Interviewer: The target is a NIF system FeS cluster assembly NifU C-terminal domain-containing protein from Bacteroidota: MDKVEIREKVEKALEEIRPYLMNDGGNLSLISIDEDLTVNIRLEGNCVGCRINHMTMKLGVEETIRKYVPHIKGVVSVE

The starting binder is an antibody Fv: VH: QVQLVQSGAEVKKPGSSVKVSCKASGYTSTRIYMHWVRQAPGQGLEWMGWIDDEEDEIQYNEKFKGRVTITADKSTSTAYMELSSLRSEDTAVYYCARLELFRFYWGQGTTVTVSS VL: DIQMTQSPSSLSASVGDRVTITCKASQNIGKWLAWYQQKPGKAPKSLISSASILESGVPSRFSGSGSGTDFTLTISSLQPEDFATYFCQQLVNNRLTFGQGTKVEIK

Modelled complex:
């Protein structure tokens, strides 16, 4: 799977997640995907990450991305 | 579609132990993360603990004072909850539950009856 | 822990009635709240996620509202199949906490 295909699949996963975050006034965007397949995201808008804990973010976001790209190393929130 | 199938009903004596299984299917990931929740007759839902086998994390509700043990077997996609030193007040329906895309999916429940 | 307090504990209603159930969280949880329906001998069934997002296959007579600490589940016109117990749950952290439940009974 090449870098373009990986990015496209990650963005598709983020589209599944966005409605839940936007409902609380937040959003997220893809910043980068490292060579080791660490996915870097940014939480945007309302302070969504401040209210929900690591388990919810990790299982809600990371596992959804793994549905499309099973071999990601993990998801990191930058900022 | 996510499915959680639990082991069958159990009748136990006070002082014994029970081990309930919860098999997960319909996932693309082999990661086992699972909550255990119980409901005594006519009562509300009570969280017992949680496991995430990828992060090697286990949390328990301290109410059970070490009587609960939660484990996972990745090879069979199965989580287990064992409750020891059973008392009559442990009579309840025991549920496994799993978060997917900000929504919980529940097993069908396992009735455990503790009586003399 | 985040305490979830429902009211009322029970209510009696007739088919066609508008039913309102409230849930209060002990701290600000944004919109991260779920509502469940539970019938005797059955597991909880998801009705509403994120305070107001109706789950697939749930009739439109169900709606949820609120944010922060105060939340409401509404059934606009009660049907025979809606006599059940309803629970709220916070979705903020993995130490799961639930409202004590509201039993909706036939008047």
């Amino acid at each position: 799977m090449d870098k373009v295909e990986i990015r496209e699949k990650v963005e598709k996963a983020l589209e599944e997640i966005r409605p839940y975050l936007m409902n609380d006034g937040g959003n997220l965007s893809l910043i980068s995907i490292d060579e080791d397949l660490t996915v870097n995201i940014r939480l945007e808008g309302n302070c969504v990450g401040c209210r929900i804990n690591h388990m919810t973010m990790k299982l809600g976001v990371e596992e959804t991305i793994r549905k499309y790209v099973p071999h990601i190393k993990g998801v990191v929130s930058v900022e | 579609q996510v499915q959680l199938v639990q082991s069958g009903a159990e009748v136990k004596k006070p002082g014994s132990s029970v081990k309930v299984s919860c098999k997960a299917s319909g996932y693309t990931s082999t990661r086992i993360y699972m909550h255990w929740v119980r409901q005594a007759p006519g009562q509300g839902l009570e969280w017992m603990g949680w496991i995430d086998d990828e992060e090697d994390e286990i949390q328990y509700n301290e109410k059970f004072k070490g009587r609960v043990t939660i484990t996972a077997d990745k090879s069979t996609s199965t989580a287990y909850m064992e409750l020891s030193s059973l008392r009559s007040e442990d009579t309840a329906v025991y549920y496994c539950a799993r978060l997917e895309l900000f929504r919980f999916y529940w097993g069908q429940g396992t009735t455990v009856t503790v009586s003399s | 822990d985040i305490q979830m307090t429902q009211s009322p504990s029970s209510l009696s209603a007739s088919v066609g009635d508008r039913v309102t159930i409230t849930c209060k969280a002990s701290q600000n949880i944004g919109k991260w709240l779920a509502w469940y329906q539970q019938k005797p001998g059955k597991a909880p069934k998801s009705l509403i996620s994120s305070a107001s997002i109706l789950e697939s296959g749930v009739p439109s007579r169900f709606s949820g509202s609120g944010s922060g600490t105060d939340f409401t589940l509404t059934i606009s016109s009660l049907q025979p199949e809606d006599f059940a117990t309803y629970f709220c749950q916070q979705l903020v952290n993995n130490r799961l906490t639930f409202g004590q439940g509201t039993k909706v009974e036939i008047k």

Where do they meet?

Designer: Mainly on the target's helices, around I17 to D24 and M55 to K67, and on the loop holding I52 and N53. The site offers hydrophobic side chains such as M55 and L59 alongside charged ones such as D24, E63 and R66. Numbering runs sequentially along each chain, and I label antibody residues heavy-chain or light-chain, so unlabelled ones are the target's. All structures and outcomes here come from computational prediction, not measurement.

Interviewer: What is the verdict on heavy-chain F102S with light-chain I53V and N94S?

Designer: Strongly detrimental, as predicted. In the parent sequence, meaning the best design so far, heavy-chain F102 in CDR-H3 rests against I17, Y20 and G60. Light-chain I53 touches Y20 and N23, and light-chain N94 touches M55. All three side chains shrink, and the variant cannot be placed reliably on the target. Lost packing is a plausible cause, but I cannot single out one change.

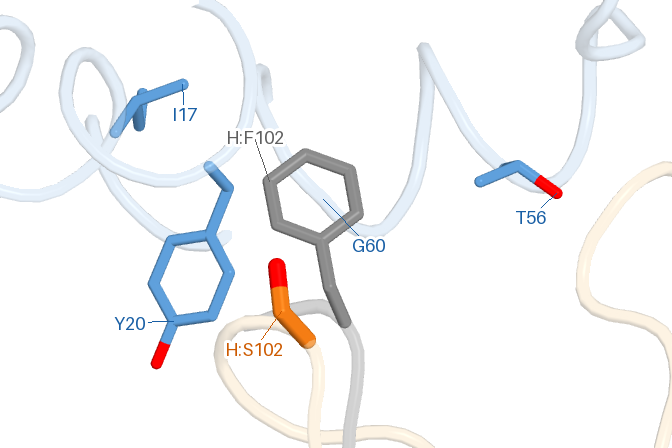
Heavy-chain F102S near I17, Y20 and G60, laid onto the parent's pose, with the old side chain gray, the new one orange and target residues blue. The close-ups each come from a single predicted structure, whose polar contacts are dashed; only those that persist from model to model count as bonds in the text.

Interviewer: Rate heavy-chain F102Y with light-chain N28S: helps, hurts or neutral?

Designer: It hurts predicted binding. The tyrosine keeps the phenylalanine's contacts and adds T56, while the light-chain serine gives up a faint touch on R51. Elsewhere, light-chain S52 gains a hydrogen bond to N23, but light-chain contacts with I52 and N53 are lost. A hydroxyl may sit poorly in this largely nonpolar spot, though either change could be responsible.

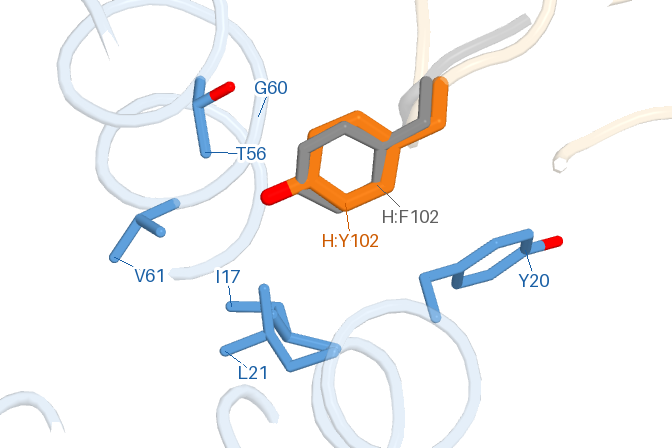
Heavy-chain F102Y among I17, Y20, T56 and G60.

Interviewer: Can heavy-chain L101Y with light-chain I29T out-bind the parent sequence?

Designer: No, it is predicted to fall short. The CDR-H3 leucine lies against I17 and Y20, whereas the tyrosine lies against T64 and K67, and heavy-chain R31 and Y33 stop packing on E63. The larger ring may crowd its neighbours. Light-chain position 29 only grazes the target, at R51 before and V48 after.

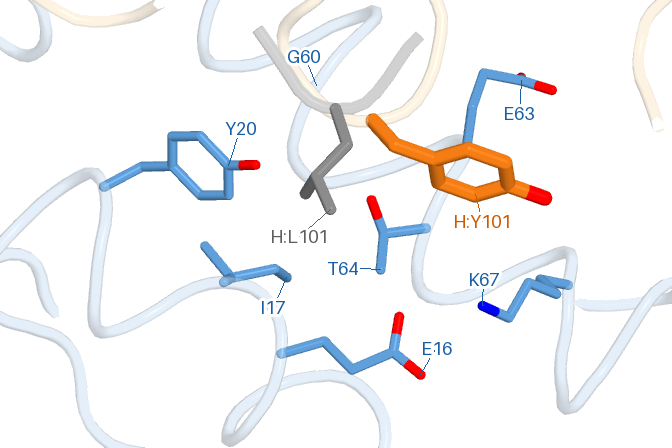
Heavy-chain L101Y with I17, Y20, T64 and K67.

Interviewer: And the verdict on heavy-chain W50Q with light-chain G30Y and N93T?

Designer: Detrimental in the model. The light-chain tyrosine reaches V48, G49, R51 and H54, much more than glycine does. But the glutamine in CDR-H2 loses the tryptophan's hold on M55 and L59, and the threonine leaves N53 and merely brushes M55. New contact at the edge apparently does not repay those losses.

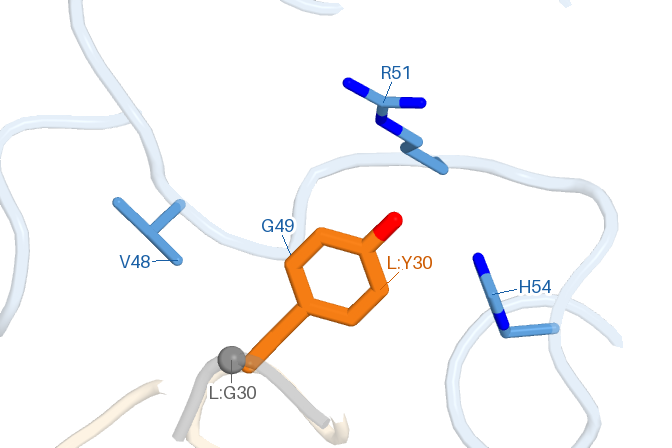
Light-chain G30Y beside V48, G49, R51 and H54, with the old binder laid onto the new pose.

Interviewer: Do heavy-chain T28N and Y33F with light-chain N94L help, hurt or make no difference?

Designer: They help, by prediction, and all three enter the parent sequence. In CDR-H1, the threonine hardly reaches R66 and K67, while the asparagine hydrogen-bonds to the K67 backbone and touches P70. The phenylalanine keeps L59 and lets go of E63, which gains a salt bridge from heavy-chain R98. In CDR-L3, leucine replaces asparagine against M55. Less polar side chains plausibly suit M55 and L59, although the credit is shared.

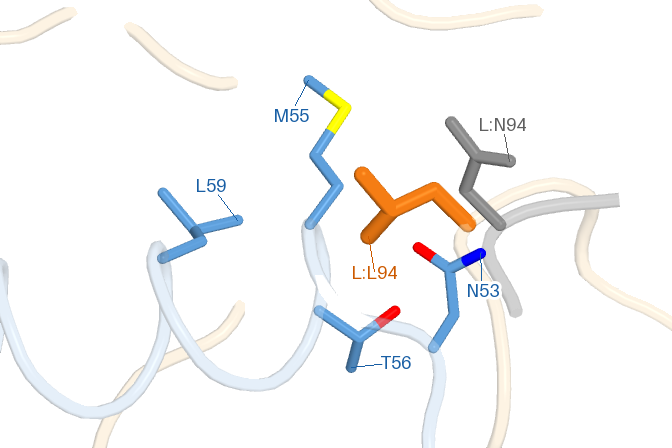
Light-chain N94L near N53, M55, T56 and L59.

Interviewer: Can heavy-chain L99F with F104Y beat that new parent?

Designer: Yes, it is predicted to, and both carry forward. The CDR-H3 leucine touches only L59, while the phenylalanine spreads across T56, L59 and G60. Glycine has no side chain, so it leaves room for a flat ring against the helix. Light-chain L94 now reaches L59 too. Heavy-chain position 104 makes no lasting target contact either way, so the phenylalanine is the likelier contributor.

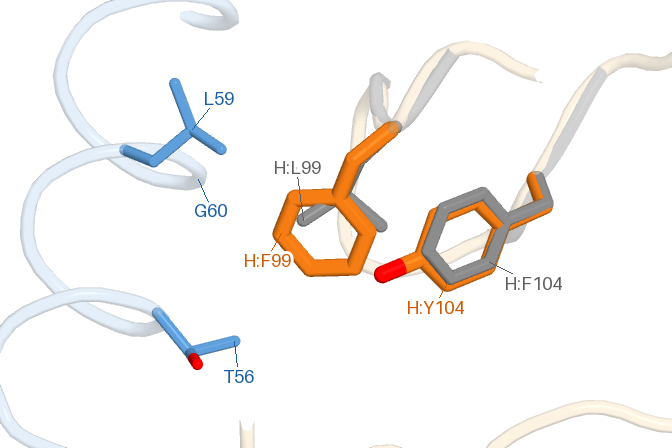
Heavy-chain L99F and F104Y, shown with T56, L59 and G60.

Interviewer: Your verdict on heavy-chain N28Y with F102K?

Designer: Severely detrimental to predicted binding. In this parent, heavy-chain F102 contacts I17, Y20, I52, M57 and G60. Lysine keeps only Y20 and brings a charge to a hydrophobic patch. The tyrosine still touches K67, but loses the asparagine's backbone hydrogen bond and its contact with P70. Both changes probably cost something.

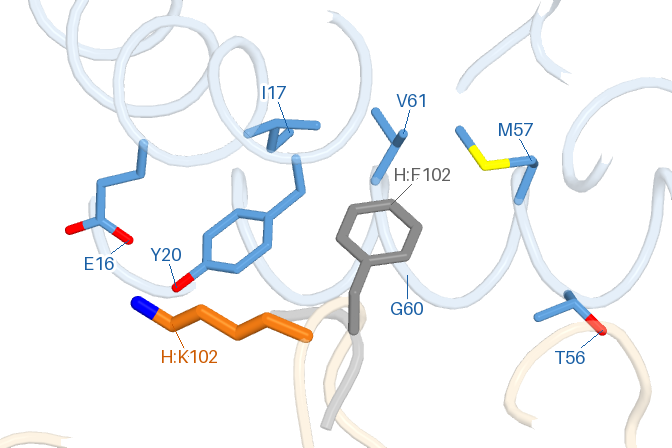
Heavy-chain F102K with I17, Y20, M57 and G60.

Interviewer: How do you rate heavy-chain E54Y, E100H and F102V?

Designer: They hurt the prediction badly. No trustworthy pose emerges, so I can only describe what is removed: the salt bridge from heavy-chain E54 to R66, a marginal contact from heavy-chain E100 to E63, and the ring of heavy-chain F102. Valine is hydrophobic but may be too short to fill that ring's place.

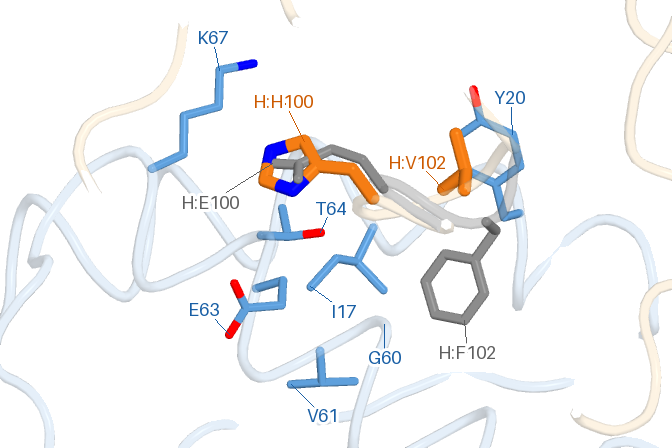
Heavy-chain F102V and E100H near I17, Y20, G60 and E63, laid onto the parent's pose.

Interviewer: Can heavy-chain R98K with E100F out-bind the parent sequence?

Designer: Yes, in the model it can, and it becomes the parent. The phenylalanine packs against E63, which the glutamate scarcely reaches, and an acid near another acid is gone. The lysine drops the arginine's salt bridge to E63. Heavy-chain F102 gains V61, while heavy-chain L101 leaves E16, I17 and Y20. I infer that the added packing and reduced repulsion outweigh those losses.

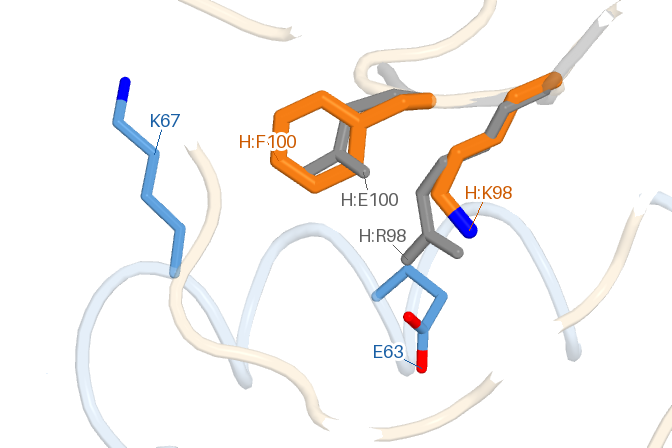
Heavy-chain E100F and R98K with E63 and K67.

Interviewer: What is the verdict on heavy-chain R31K with light-chain N93G?

Designer: Highly detrimental, as computed. The CDR-H1 arginine forms salt bridges with both E62 and E63. Lysine makes neither and sits against the positively charged R66. Heavy-chain K98 picks up E63, but heavy-chain S29 loses its hydrogen bond there. The glycine also gives up packing on N53, and contacts with M55 and L59 thin out. Arginine's broad charged group may span the two acids in a way lysine cannot, though the glycine could share the blame.

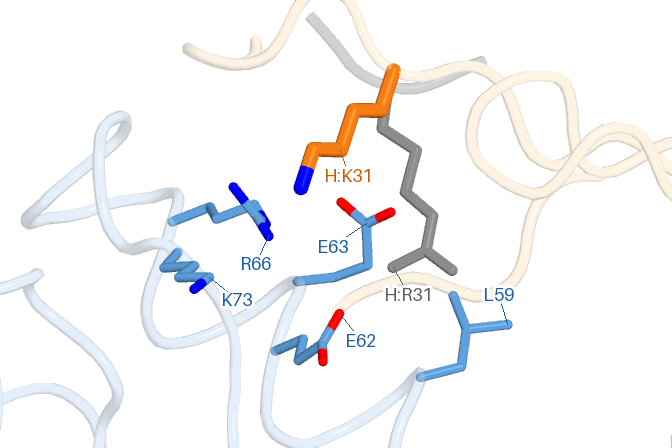
Heavy-chain R31K with E62, E63 and R66.

Interviewer: Rate light-chain S50T with S52V.

Designer: Neutral by prediction, so the parent stays. In CDR-L2, the threonine keeps the serine's backbone hydrogen bond to N23, adds another hydrogen bond to it and touches Y20. Valine has no hydroxyl and loses the other serine's bond to N23. The gain and loss seem to cancel.

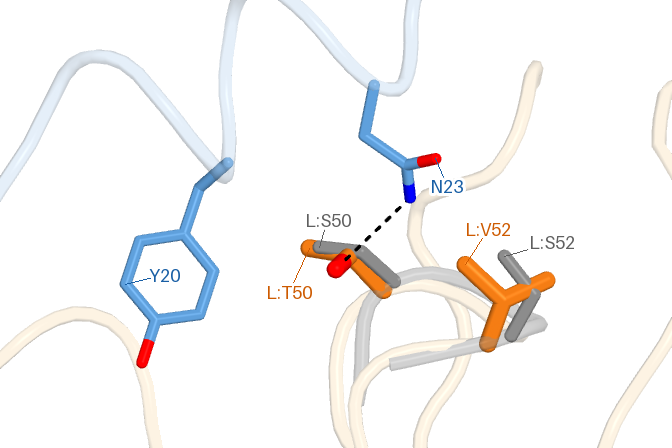
Light-chain S50T and S52V beside Y20 and N23.

Interviewer: Can heavy-chain S29G with light-chain G30R outdo the parent?

Designer: No, its predicted binding is weaker. The arginine, where glycine makes little contact, adds a salt bridge to D24 and a hydrogen bond to the N46 backbone. However, it lies close to the like charge of R51, and light-chain K31 loses its backbone bond to D24. Removing the heavy-chain serine also costs a hydrogen bond to E63 and contact with R66. The new bonds apparently do not cover these costs.

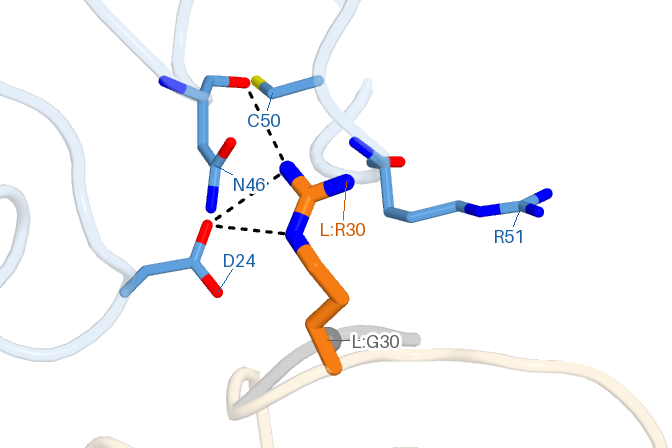
Light-chain G30R with D24, N46 and R51.

Interviewer: The verdict on light-chain I29V, W32D and N93H?

Designer: Very detrimental in the prediction. The CDR-L1 tryptophan covers Y20, L21, D24 and I52 and hydrogen-bonds to D24. Aspartate keeps only I52 and puts a negative charge beside D24, making it my main suspect. The histidine also loosens contact with N53, while valine grazes R51 just as isoleucine does.

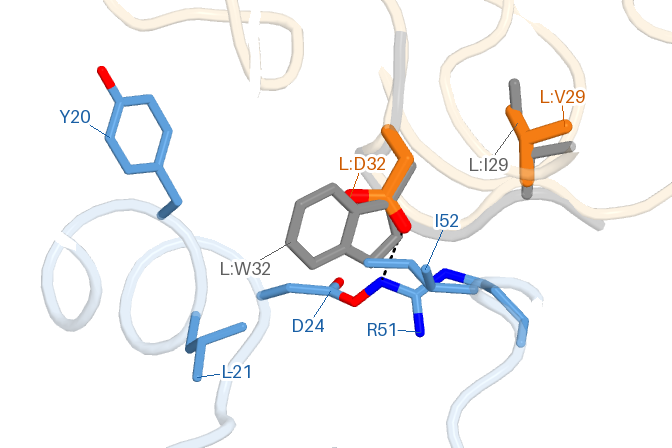
Light-chain W32D and I29V with Y20, L21, D24, R51 and I52.

Interviewer: Do heavy-chain W50R and E54K help, hurt or leave things level?

Designer: They leave predicted binding about level, and the parent is kept. The tryptophan, which by now packs only on M55, gives way to an arginine that hardly touches it. The lysine trades a salt bridge with R66 for packing and like-charge proximity there, though it removes an acid near E62. Small light-chain gains at R51 and T56 may compensate, but the contacts do not fully explain the tie.

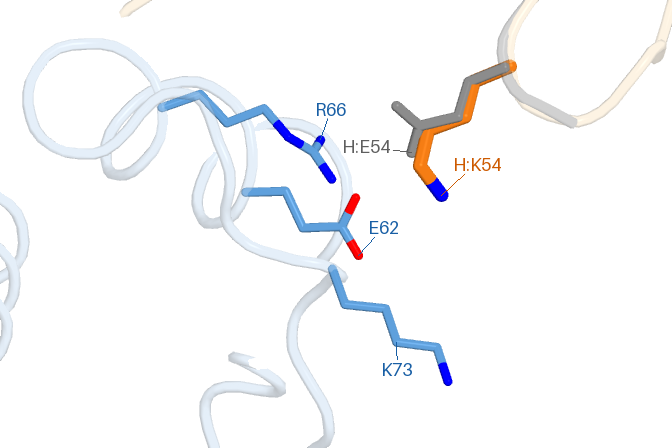
Heavy-chain E54K with E62, R66 and K73.

Interviewer: Can heavy-chain F99K and L101F with light-chain I29Y out-bind the parent sequence?

Designer: No, it is predicted to fall far short. The lysine abandons the ring's packing on T56, L59 and G60. The new phenylalanine reaches I17, Y20, L21, G60 and V61, where leucine touches only T64, but the pose shifts and CDR-H1 loses contacts with E63, R66 and K67. The tyrosine loses a faint touch on R51. One well-packed side chain seemingly cannot make up for the wider disruption.

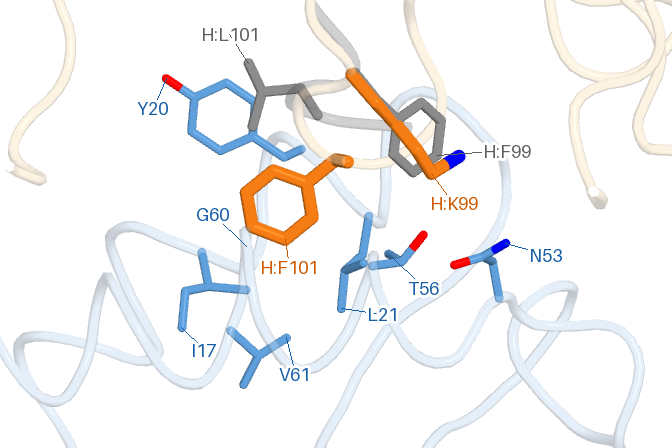
Heavy-chain L101F and F99K with I17, Y20, T56 and G60, the old binder laid onto the new pose.

Interviewer: Which design comes out best overall?

Designer: The one carrying heavy-chain T28N, Y33F, R98K, L99F, E100F and F104Y with light-chain N94L. Its modelled interface is confident, and it is predicted to bind far better than the start: VH: QVQLVQSGAEVKKPGSSVKVSCKASGYNSTRIFMHWVRQAPGQGLEWMGWIDDEEDEIQYNEKFKGRVTITADKSTSTAYMELSSLRSEDTAVYYCAKFFLFRYYWGQGTTVTVSS VL: DIQMTQSPSSLSASVGDRVTITCKASQNIGKWLAWYQQKPGKAPKSLISSASILESGVPSRFSGSGSGTDFTLTISSLQPEDFATYFCQQLVNLRLTFGQGTKVEIK

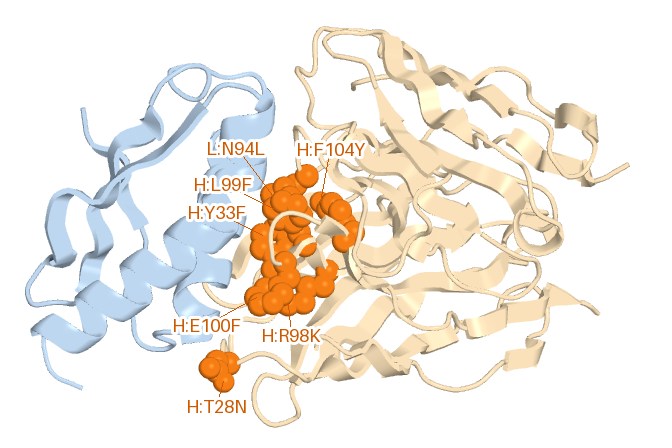
The whole final complex, target pale blue and binder pale orange, with side chains that differ from the start as orange spheres.

Interviewer: What does this target want from a binder?

Designer: The changes come in groups, so each position's role is an inference. The predictions favor an aromatic CDR-H3, with heavy-chain F102 against I17, Y20, M57, G60 and V61, heavy-chain F99 across T56, L59 and G60, and heavy-chain F100 on E63. They favor hydrophobic cover for M55 and L59 from heavy-chain F33 and light-chain L94, and light-chain W32 over Y20, L21, D24 and I52.

Around that core, they favor heavy-chain R31 bridging E62 and E63, and small polar side chains at heavy-chain N28, heavy-chain S29 and light-chain N93, meeting the K67 backbone, E63 and N53 respectively. Light-chain positions 50 and 52 and heavy-chain position 54 look more tolerant.

They disfavor charges in place of the core rings, an acid beside D24, aromatics at heavy-chain position 101, and new edge contacts bought at the expense of established ones. Above all, they favor keeping heavy-chain F102, since every variant that replaces it, even with tyrosine, fares worse.